# Redesigning a minibinder against an acyl carrier protein, variant by variant

Target, an acyl carrier protein from Paenibacillus (possibly one domain of a longer chain): MSHNEEMVIRIVQDVVLKLYKDKVTLQSKLRDHLGIDSINMIAIAAHLKEEGYDVISVSGEYDFATVETVKDIVDIINEMQPQV
Starting binder, a 93-residue minibinder: SKKKREELAKFAAKDLKAYLKRLKEEAKKAGDKKREKNIELALKYASEVVIKAFKNGKAIKEYKKLKEEIDGLSDEEIAKKLEEFFDKHFGLF

Structure prediction before any mutation:
């Protein structure tokens, strides 16, 4: 498992309800399987920004709102260069 | 215009922050510490989220209509309409 995969899984685990924590996999659907709502999506994005991946940036080309699975987040992060 | 979009986004961000503060109080009363923390993070980035969403002209048009619809409504009615709007355009609910 890659560094970015481990990081994203930890962030999602930190955000979800306790009952979903053990259900977080790369294939997990954030809304359908993990019960994530928009507030939790913003919280995930905030954690990623603190790790140097500013997915909220208004000038960025990434559309975080279309993310469906945990893997989709990892794919976005893998294409980004961390913010200094 | 771009300047007008940014001004509308500032108003919408104020609305979103007010709503999120209300949800935070509800989470505190329910003892839901994780929800409270997630809402705090959403508050921190609310303006950036709204500005990004308002690159979409559809969200702007619907926000303008919403502001006209809430004129004269009670605080509770306004909160419900804002919830529906933010859920639709930011997936907040």
């Amino acid at each position: 498992m890659s560094h970015n995969e481990e990081m994203v899984i930890r962030i999602v685990q930190d955000v979800v309800l306790k009952l979903y924590k053990d259900k977080v996999t790369l294939q997990s659907k954030l809304r359908d399987h993990l019960g994530i709502d928009s507030i939790n999506m913003i919280a995930i994005a905030a954690h990623l920004k603190e790790e140097g991946y500013d997915v909220i940036s208004v000038s960025g080309e990434y559309d975080f709102a279309t993310v469906e699975t945990v893997k989709d987040i990892v794919d976005i992060i893998n294409e980004m260069q961390p913010q200094v | 215009s771009k300047k007008k979009r940014e001004e509308l986004a500032k108003f919408a961000a104020k609305d979103l922050k007010a709503y999120l503060k209300r949800l935070k109080e509800e989470a505190k009363k329910a003892g839901d510490k994780k929800r409270e923390k997630n809402i705090e993070l959403a508050l921190k980035y609310a303006s950036e989220v709204v500005i990004k969403a308002f690159k979409n002209g559809k969200a702007i048009k619907e926000y303008k209509k919403l502001k006209e619809e809430i004129d004269g409504l009670s605080d509770e009615e306004i909160a419900k309409k804002l919830e529906e709007f933010f859920d639709k355009h930011f997936g907040l609910f």

The site lies on the target's helical face from Ser38 to Glu50, with Asp14 and Val15 at one edge and the loop from Val55 to Val67 at the other. In acyl carrier proteins, the serine of the conserved Asp-Ser motif (Ser38 here) carries the phosphopantetheine arm. Target Ile42, Ala43, Ala46 and Ile56 offer a greasy surface, ringed by charged residues such as Asp14, Arg31, Asp37, Lys49 and Glu50.

The starting binder covered this site mostly with its second helix. Binder Leu41, Ala42, Tyr45 and Val49 lay over the greasy patch, binder Arg35 formed a salt bridge with target Asp37, and binder Lys52 and Lys55 reached the backbone of the 55–62 loop.

Both the structures and the rankings here come from computation; nothing was measured at the bench. Each variant was compared with the best design so far.

## 1. K44R and V49F

Both mutations were in helix 2. Binder Lys44 formed a salt bridge with target Glu50, and binder Val49 sat against target Ile42. The variant came out behind in the prediction, so the start remained the best design so far. Arg44 kept the salt bridge, and Phe49 touched more than valine had, reaching target Ala45 and Ile56 as well as Ile42. The extra contact did not pay off in the model; the larger ring may have been a tight fit, though the two mutations were not separated.

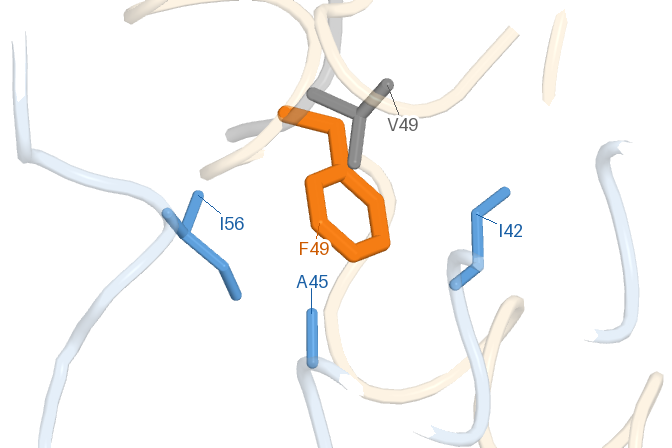
Close-up of V49F, with the old side chain in gray, the new one in orange and target residues Ile42, Ala45 and Ile56 in blue. Only one of the repeated predictions is pictured each time, with dashes for its possible hydrogen bonds; the text counts only contacts that most of the models share.

## 2. K34R and L92F

Binder Lys34, at the start of helix 2, rested against target Val15 and Val16, and its side chain hydrogen-bonded to the backbone of Val16. Binder Leu92, in the C-terminal tail, had no steady contact. This variant was predicted to be neutral, and it was not carried forward. Arg34 hydrogen-bonded to the backbone of target Gln13, Asp14 and Val16, while Phe92 settled on target Met41. Arg34 also sat near target Lys21, and that like charge may have offset some of the gain.

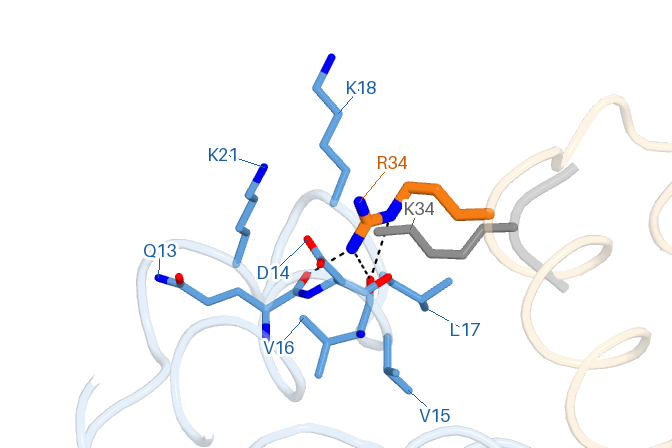
Close-up of K34R beside target residues Gln13, Asp14, Val15, Val16 and Lys21.

## 3. K34V and G91M

Here the same lysine became valine, giving up its charge and its hydrogen bond to target Val16. In the tail, binder Gly91, which only skimmed target Arg31 and Ser38, became methionine. The variant outperformed the start in silico and became the best design so far, with both mutations carried forward. Val34 kept contact with target Val15, and Met91 now lay against target Arg31, Ser38 and Met41. A likely reason is that methionine supplied a greasy side chain where glycine had none, but the pair was tested only together.

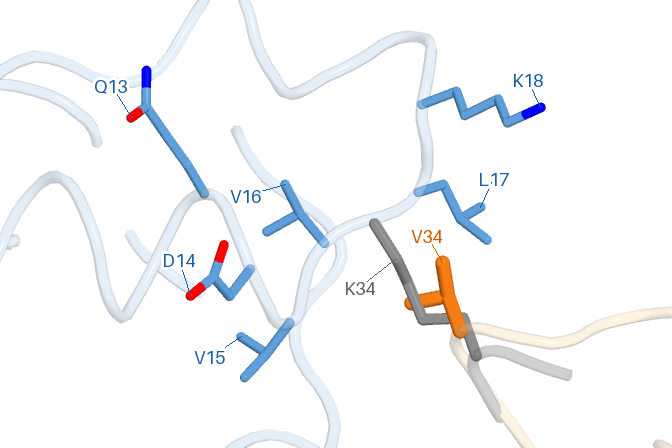
Close-up of K34V beside target residues Asp14, Val15 and Val16.

## 4. L41Y and K52P

Binder Leu41 was in the middle of helix 2, against target Ala43, Ala46 and His47. Binder Lys52, nearer the end of that helix, hydrogen-bonded through its side chain to the backbone of target Val55. The variant ranked far lower and was dropped. Tyr41 held the same three neighbors, whereas Pro52 lost the hydrogen bond and touched only target Ser57. Contacts from binder Val34, Arg35 and Val49 also vanished. Proline disrupts helices, so K52P is the likelier culprit, though L41Y was never tested alone.

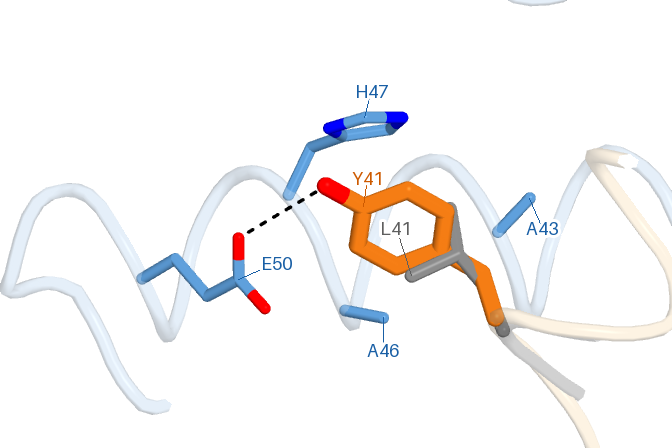
Close-up of L41Y beside target residues Ala43, Ala46, His47 and Glu50.

## 5. L92N

Binder Leu92, in the tail, brushed target Phe64 and Ala65 without settling on either. This single mutation swapped its greasy side chain for a polar one of similar size. It was predicted to be beneficial, and L92N joined the best design so far. The Asn92 side chain hydrogen-bonded to the backbone of target Phe64 and Val67 and rested on Ala65. Binder Asp87 also picked up a salt bridge with target Arg31, while binder Glu48 lost one with target Lys49. The gain probably reflects asparagine's ability to hydrogen-bond with loop backbone, which leucine's side chain lacks.

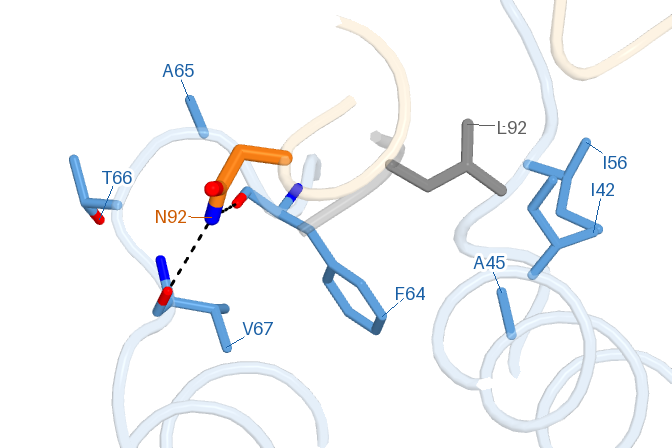
Close-up of L92N beside target residues Phe64, Ala65, Thr66 and Val67.

## 6. V34T

Binder Val34 touched target Val15 at the edge of the site. Threonine is close to valine in size but carries a hydroxyl. By the model, the variant was about as likely to bind as its parent, and valine stayed. Thr34 made only light contact with target Asp14, Val15 and Val16. This edge seems to have little preference between a greasy and a mildly polar side chain of this size.

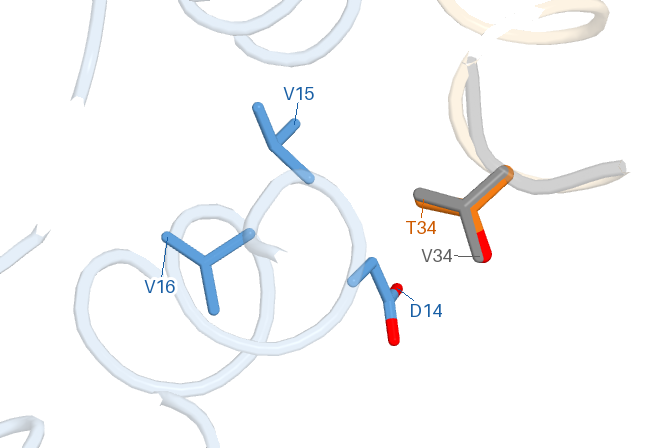
Close-up of V34T beside target residues Asp14, Val15 and Val16.

## 7. I51A

Binder Ile51, late in helix 2, pressed against target Val58. Alanine cut that side chain down to a single methyl group. The prediction showed no real change, so the mutation was not adopted at this point. Ala51 just grazed Val58, which suggests that the original contact had contributed little.

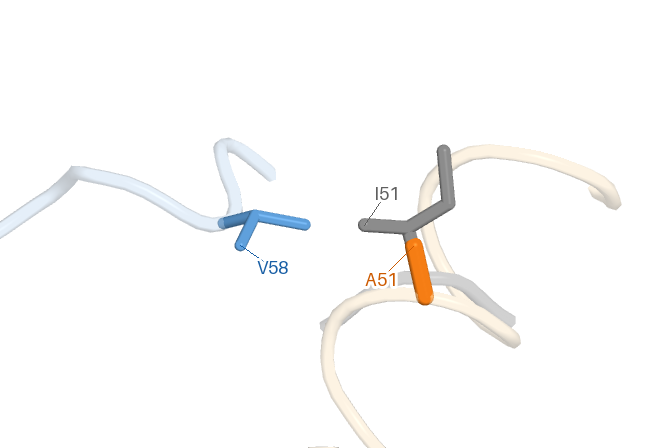
Close-up of I51A beside target residue Val58.

## 8. L23M and N92L

Binder Leu23, in helix 1, lightly touched target Ile39. Binder Asn92 held the backbone of target Phe64 and Val67 through its side chain, and N92L returned that position to its starting residue. The variant ranked lower, and neither mutation was kept. Met23 gained firmer contact with Ile39, but Leu92 only skimmed target Ala45, Ile56 and Phe64. Losing asparagine's hydrogen bonds is the likelier cause, in line with the earlier L92N result, although L23M was not tested separately.

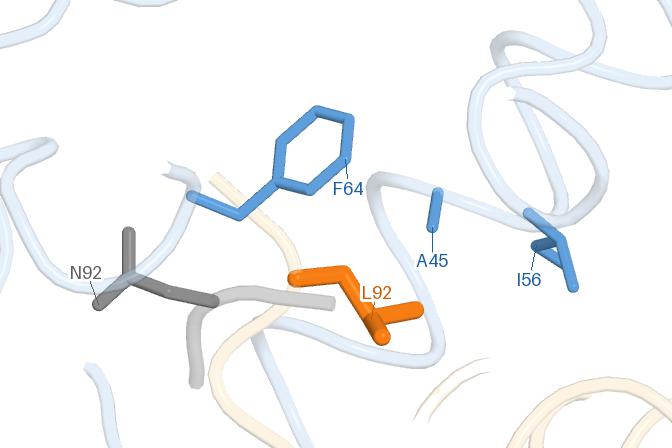
Close-up of N92L, with the old binder laid onto the new pose, beside target residues Ala45, Ile56 and Phe64.

## 9. F86Y and D87Q

These neighbors sat near the end of helix 4. Binder Phe86 came only lightly near target Ser38, while binder Asp87 formed a salt bridge with target Arg31 and hydrogen-bonded to the backbone of Ser38. The double mutant fell far behind in the prediction and was rejected. Gln87 rested on Ser38 but lost both of those interactions, and Tyr86 changed little at the interface. Glutamine has no charge to pair with Arg31, which may explain part of the drop; the share due to F86Y is unknown.

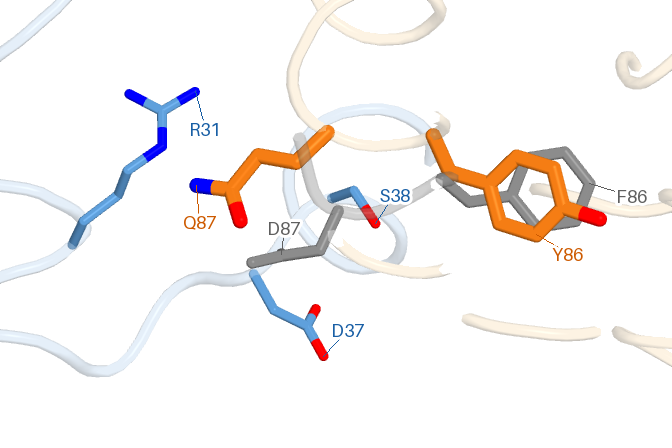
Close-up of F86Y and D87Q beside target residues Arg31, Asp37 and Ser38.

## 10. I51A and F90L

I51A returned, this time with a change at binder Phe90, the first tail residue after helix 4, which skimmed target Ser38, Met41 and Ile42. The pair came out ahead in the prediction, and both mutations entered the best design so far. Leu90 now sat firmly against Ile42, joined there by binder Met91, while Ala51 still only grazed target Val58. Since I51A alone had been neutral, F90L is the likelier source of the gain, perhaps because the smaller leucine fitted better against Ile42.

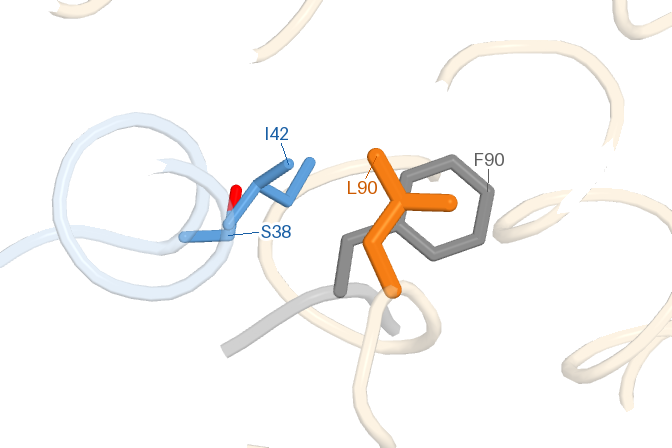
Close-up of F90L beside target residues Ser38 and Ile42.

## 11. H89W

Binder His89, at the end of helix 4, had no steady contact with the target. Tryptophan put a much larger aromatic group there. The change was predicted to be neutral, and histidine stayed. Trp89 found no target contact either. Small shifts elsewhere went both ways: binder Lys44 regained its salt bridge with target Glu50, while Met91 let go of target Ile42 and Ala45. A side chain pointing away from the target has little to offer directly.

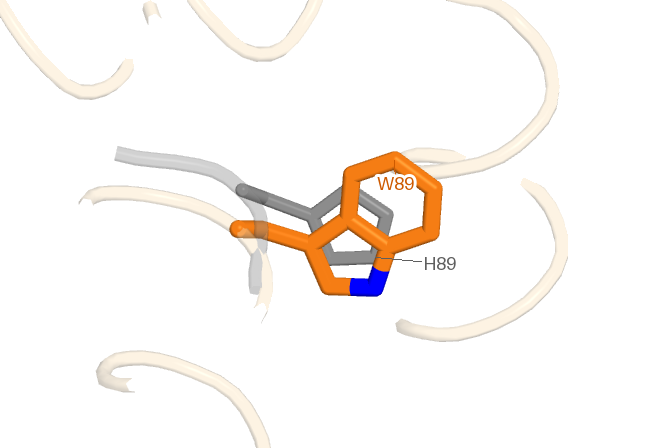
Close-up of H89W, where no target residue is close enough to be drawn.

## 12. L16Y and E83A

Binder Leu16 in helix 1 and binder Glu83 in helix 4 both lacked steady target contacts. The variant ranked level with its parent and was set aside. Tyr16 reached target Ile42, but Leu90 lost its place on that same residue, and Ala83 touched nothing. The new contact may simply have replaced an old one.

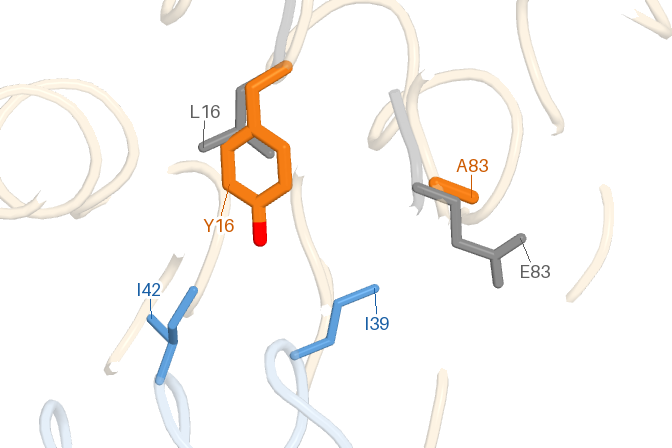
Close-up of L16Y and E83A beside target residues Ile39 and Ile42.

## 13. G57P

Binder Gly57, just past helix 2, made no steady contact with the target. The variant was less likely to bind, by the model, and glycine was retained. Pro57 made no contact either, yet distant binder Asp87 lost its salt bridge with target Arg31 and its hydrogen bond to the Ser38 backbone. Proline is far more rigid than glycine, so the binder's own shape may have shifted.

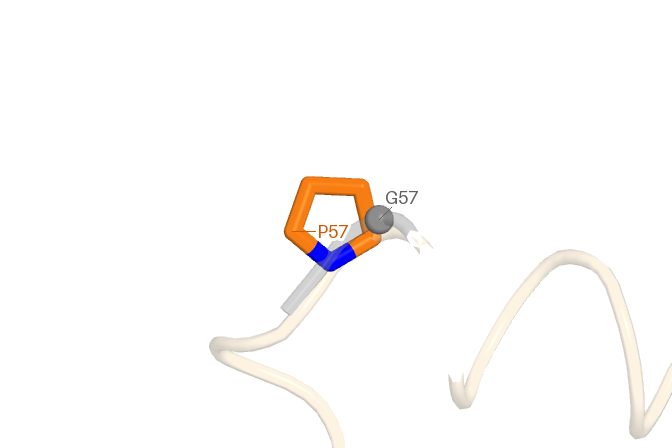
Close-up of G57P, where no target residue is close enough to be drawn.

## 14. K52F and F86E

Binder Lys52 lay along target Ile56 and Val58, and its side chain hydrogen-bonded to the backbone of Ser57, Gly60 and Tyr62. Binder Phe86 still only skimmed target Ser38. Together the mutations were predicted to be strongly deleterious, and neither was kept. Phe52 rested on Ile56 and Ser59 without any of those hydrogen bonds, which its side chain cannot make. Glu86 lost even the light touch on Ser38. How the damage divides between the two is unresolved.

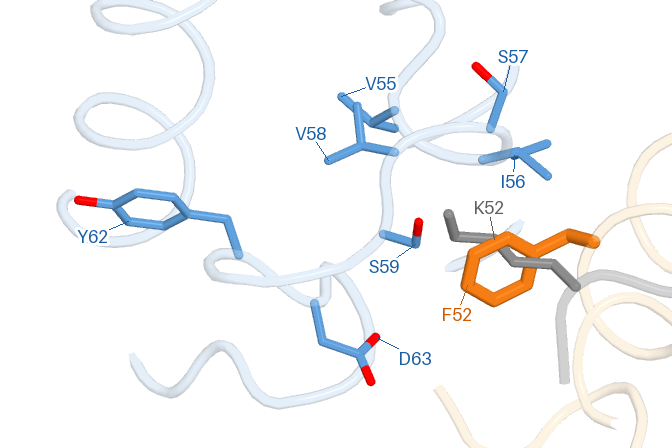
Close-up of K52F beside target residues Ile56, Ser57, Val58, Ser59 and Tyr62.

## 15. F86H

This mutation tested binder Phe86 by itself, replacing a greasy ring with a more polar one. The variant underperformed badly in silico, and phenylalanine stayed. His86 skimmed target Ser38 much as before, so its direct contacts do not explain the drop. Phe86 may matter more to the binder's own packing than to the target.

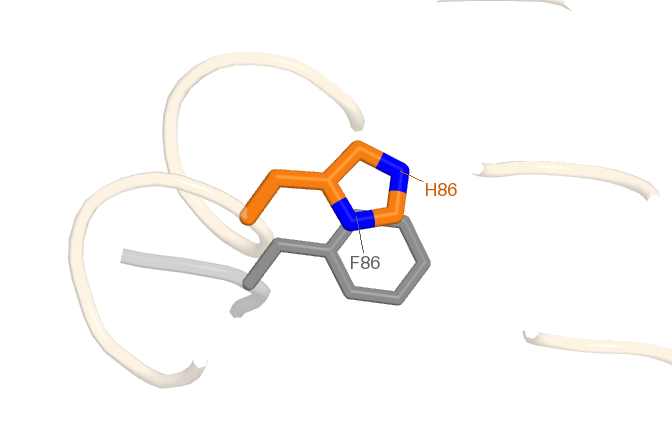
Close-up of F86H, where no target residue is close enough to be drawn.

## 16. E48A and M91W

Binder Glu48, in helix 2, lightly touched target Ile56 and Val58. Binder Met91 nestled among target Met41, Ile42, Ala45 and Phe64. The variant ranked lower, leaving the parent in place. Ala48 kept the same light touches, but Trp91 moved to target Arg31, Ile36, Asp37, Ser38 and Met41. The bulkier tryptophan probably could not fill methionine's place, though E48A was not tested alone.

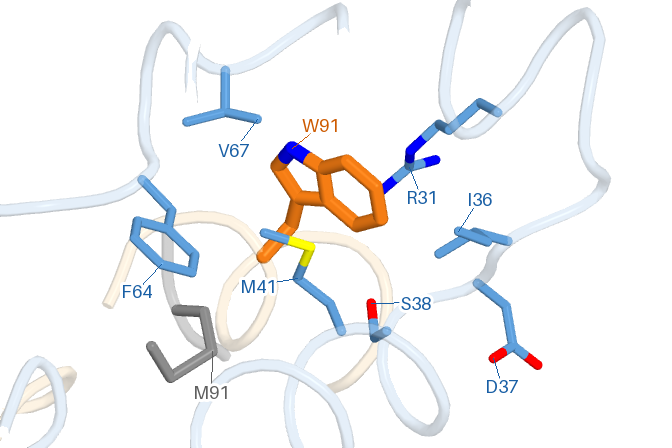
Close-up of M91W beside target residues Arg31, Ile36, Asp37, Ser38 and Met41.

## The final design

The best design overall was the one reached with I51A and F90L. It carried K34V, I51A, F90L, G91M and L92N, and it ranked far higher than the start in the prediction.

Final binder: SKKKREELAKFAAKDLKAYLKRLKEEAKKAGDKVREKNIELALKYASEVVAKAFKNGKAIKEYKKLKEEIDGLSDEEIAKKLEEFFDKHLMNF

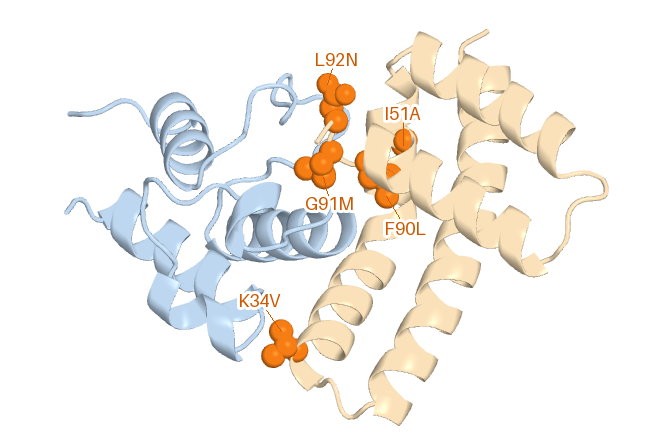
The whole final complex, with the target in pale blue, the binder in pale orange and the side chains that differ from the start as orange spheres.

## What this target wants from a binder

The predictions favored a greasy strip on helix 2, with binder Leu41, Ala42, Tyr45 and Val49 over target Ile42, Ala43, Ala46 and Ile56. Enlarging Val49 came with a lower ranking, though only alongside K44R. Around the strip, charge and polarity had to match. Arg35 paired with target Asp37 and was never varied. Asp87 paired with target Arg31, and its one replacement, made together with F86Y, fared much worse. Position 52 favored a long side chain able to hydrogen-bond with the 55–62 loop: proline and phenylalanine both fell far behind, each with a partner mutation.

The tail favored a medium-sized greasy residue at 90 and 91, against target Ile42 and its neighbors, and asparagine at 92, beside the loop at Asp63 to Ala65. Tryptophan at 91 looked too large, with the doubt that E48A came with it.

Phe86 is best left alone: tyrosine, glutamate and histidine all came with large drops, and histidine did so by itself. Proline is best avoided at 57. Positions 34 and 51 looked tolerant, so they are reasonable places to adjust other properties.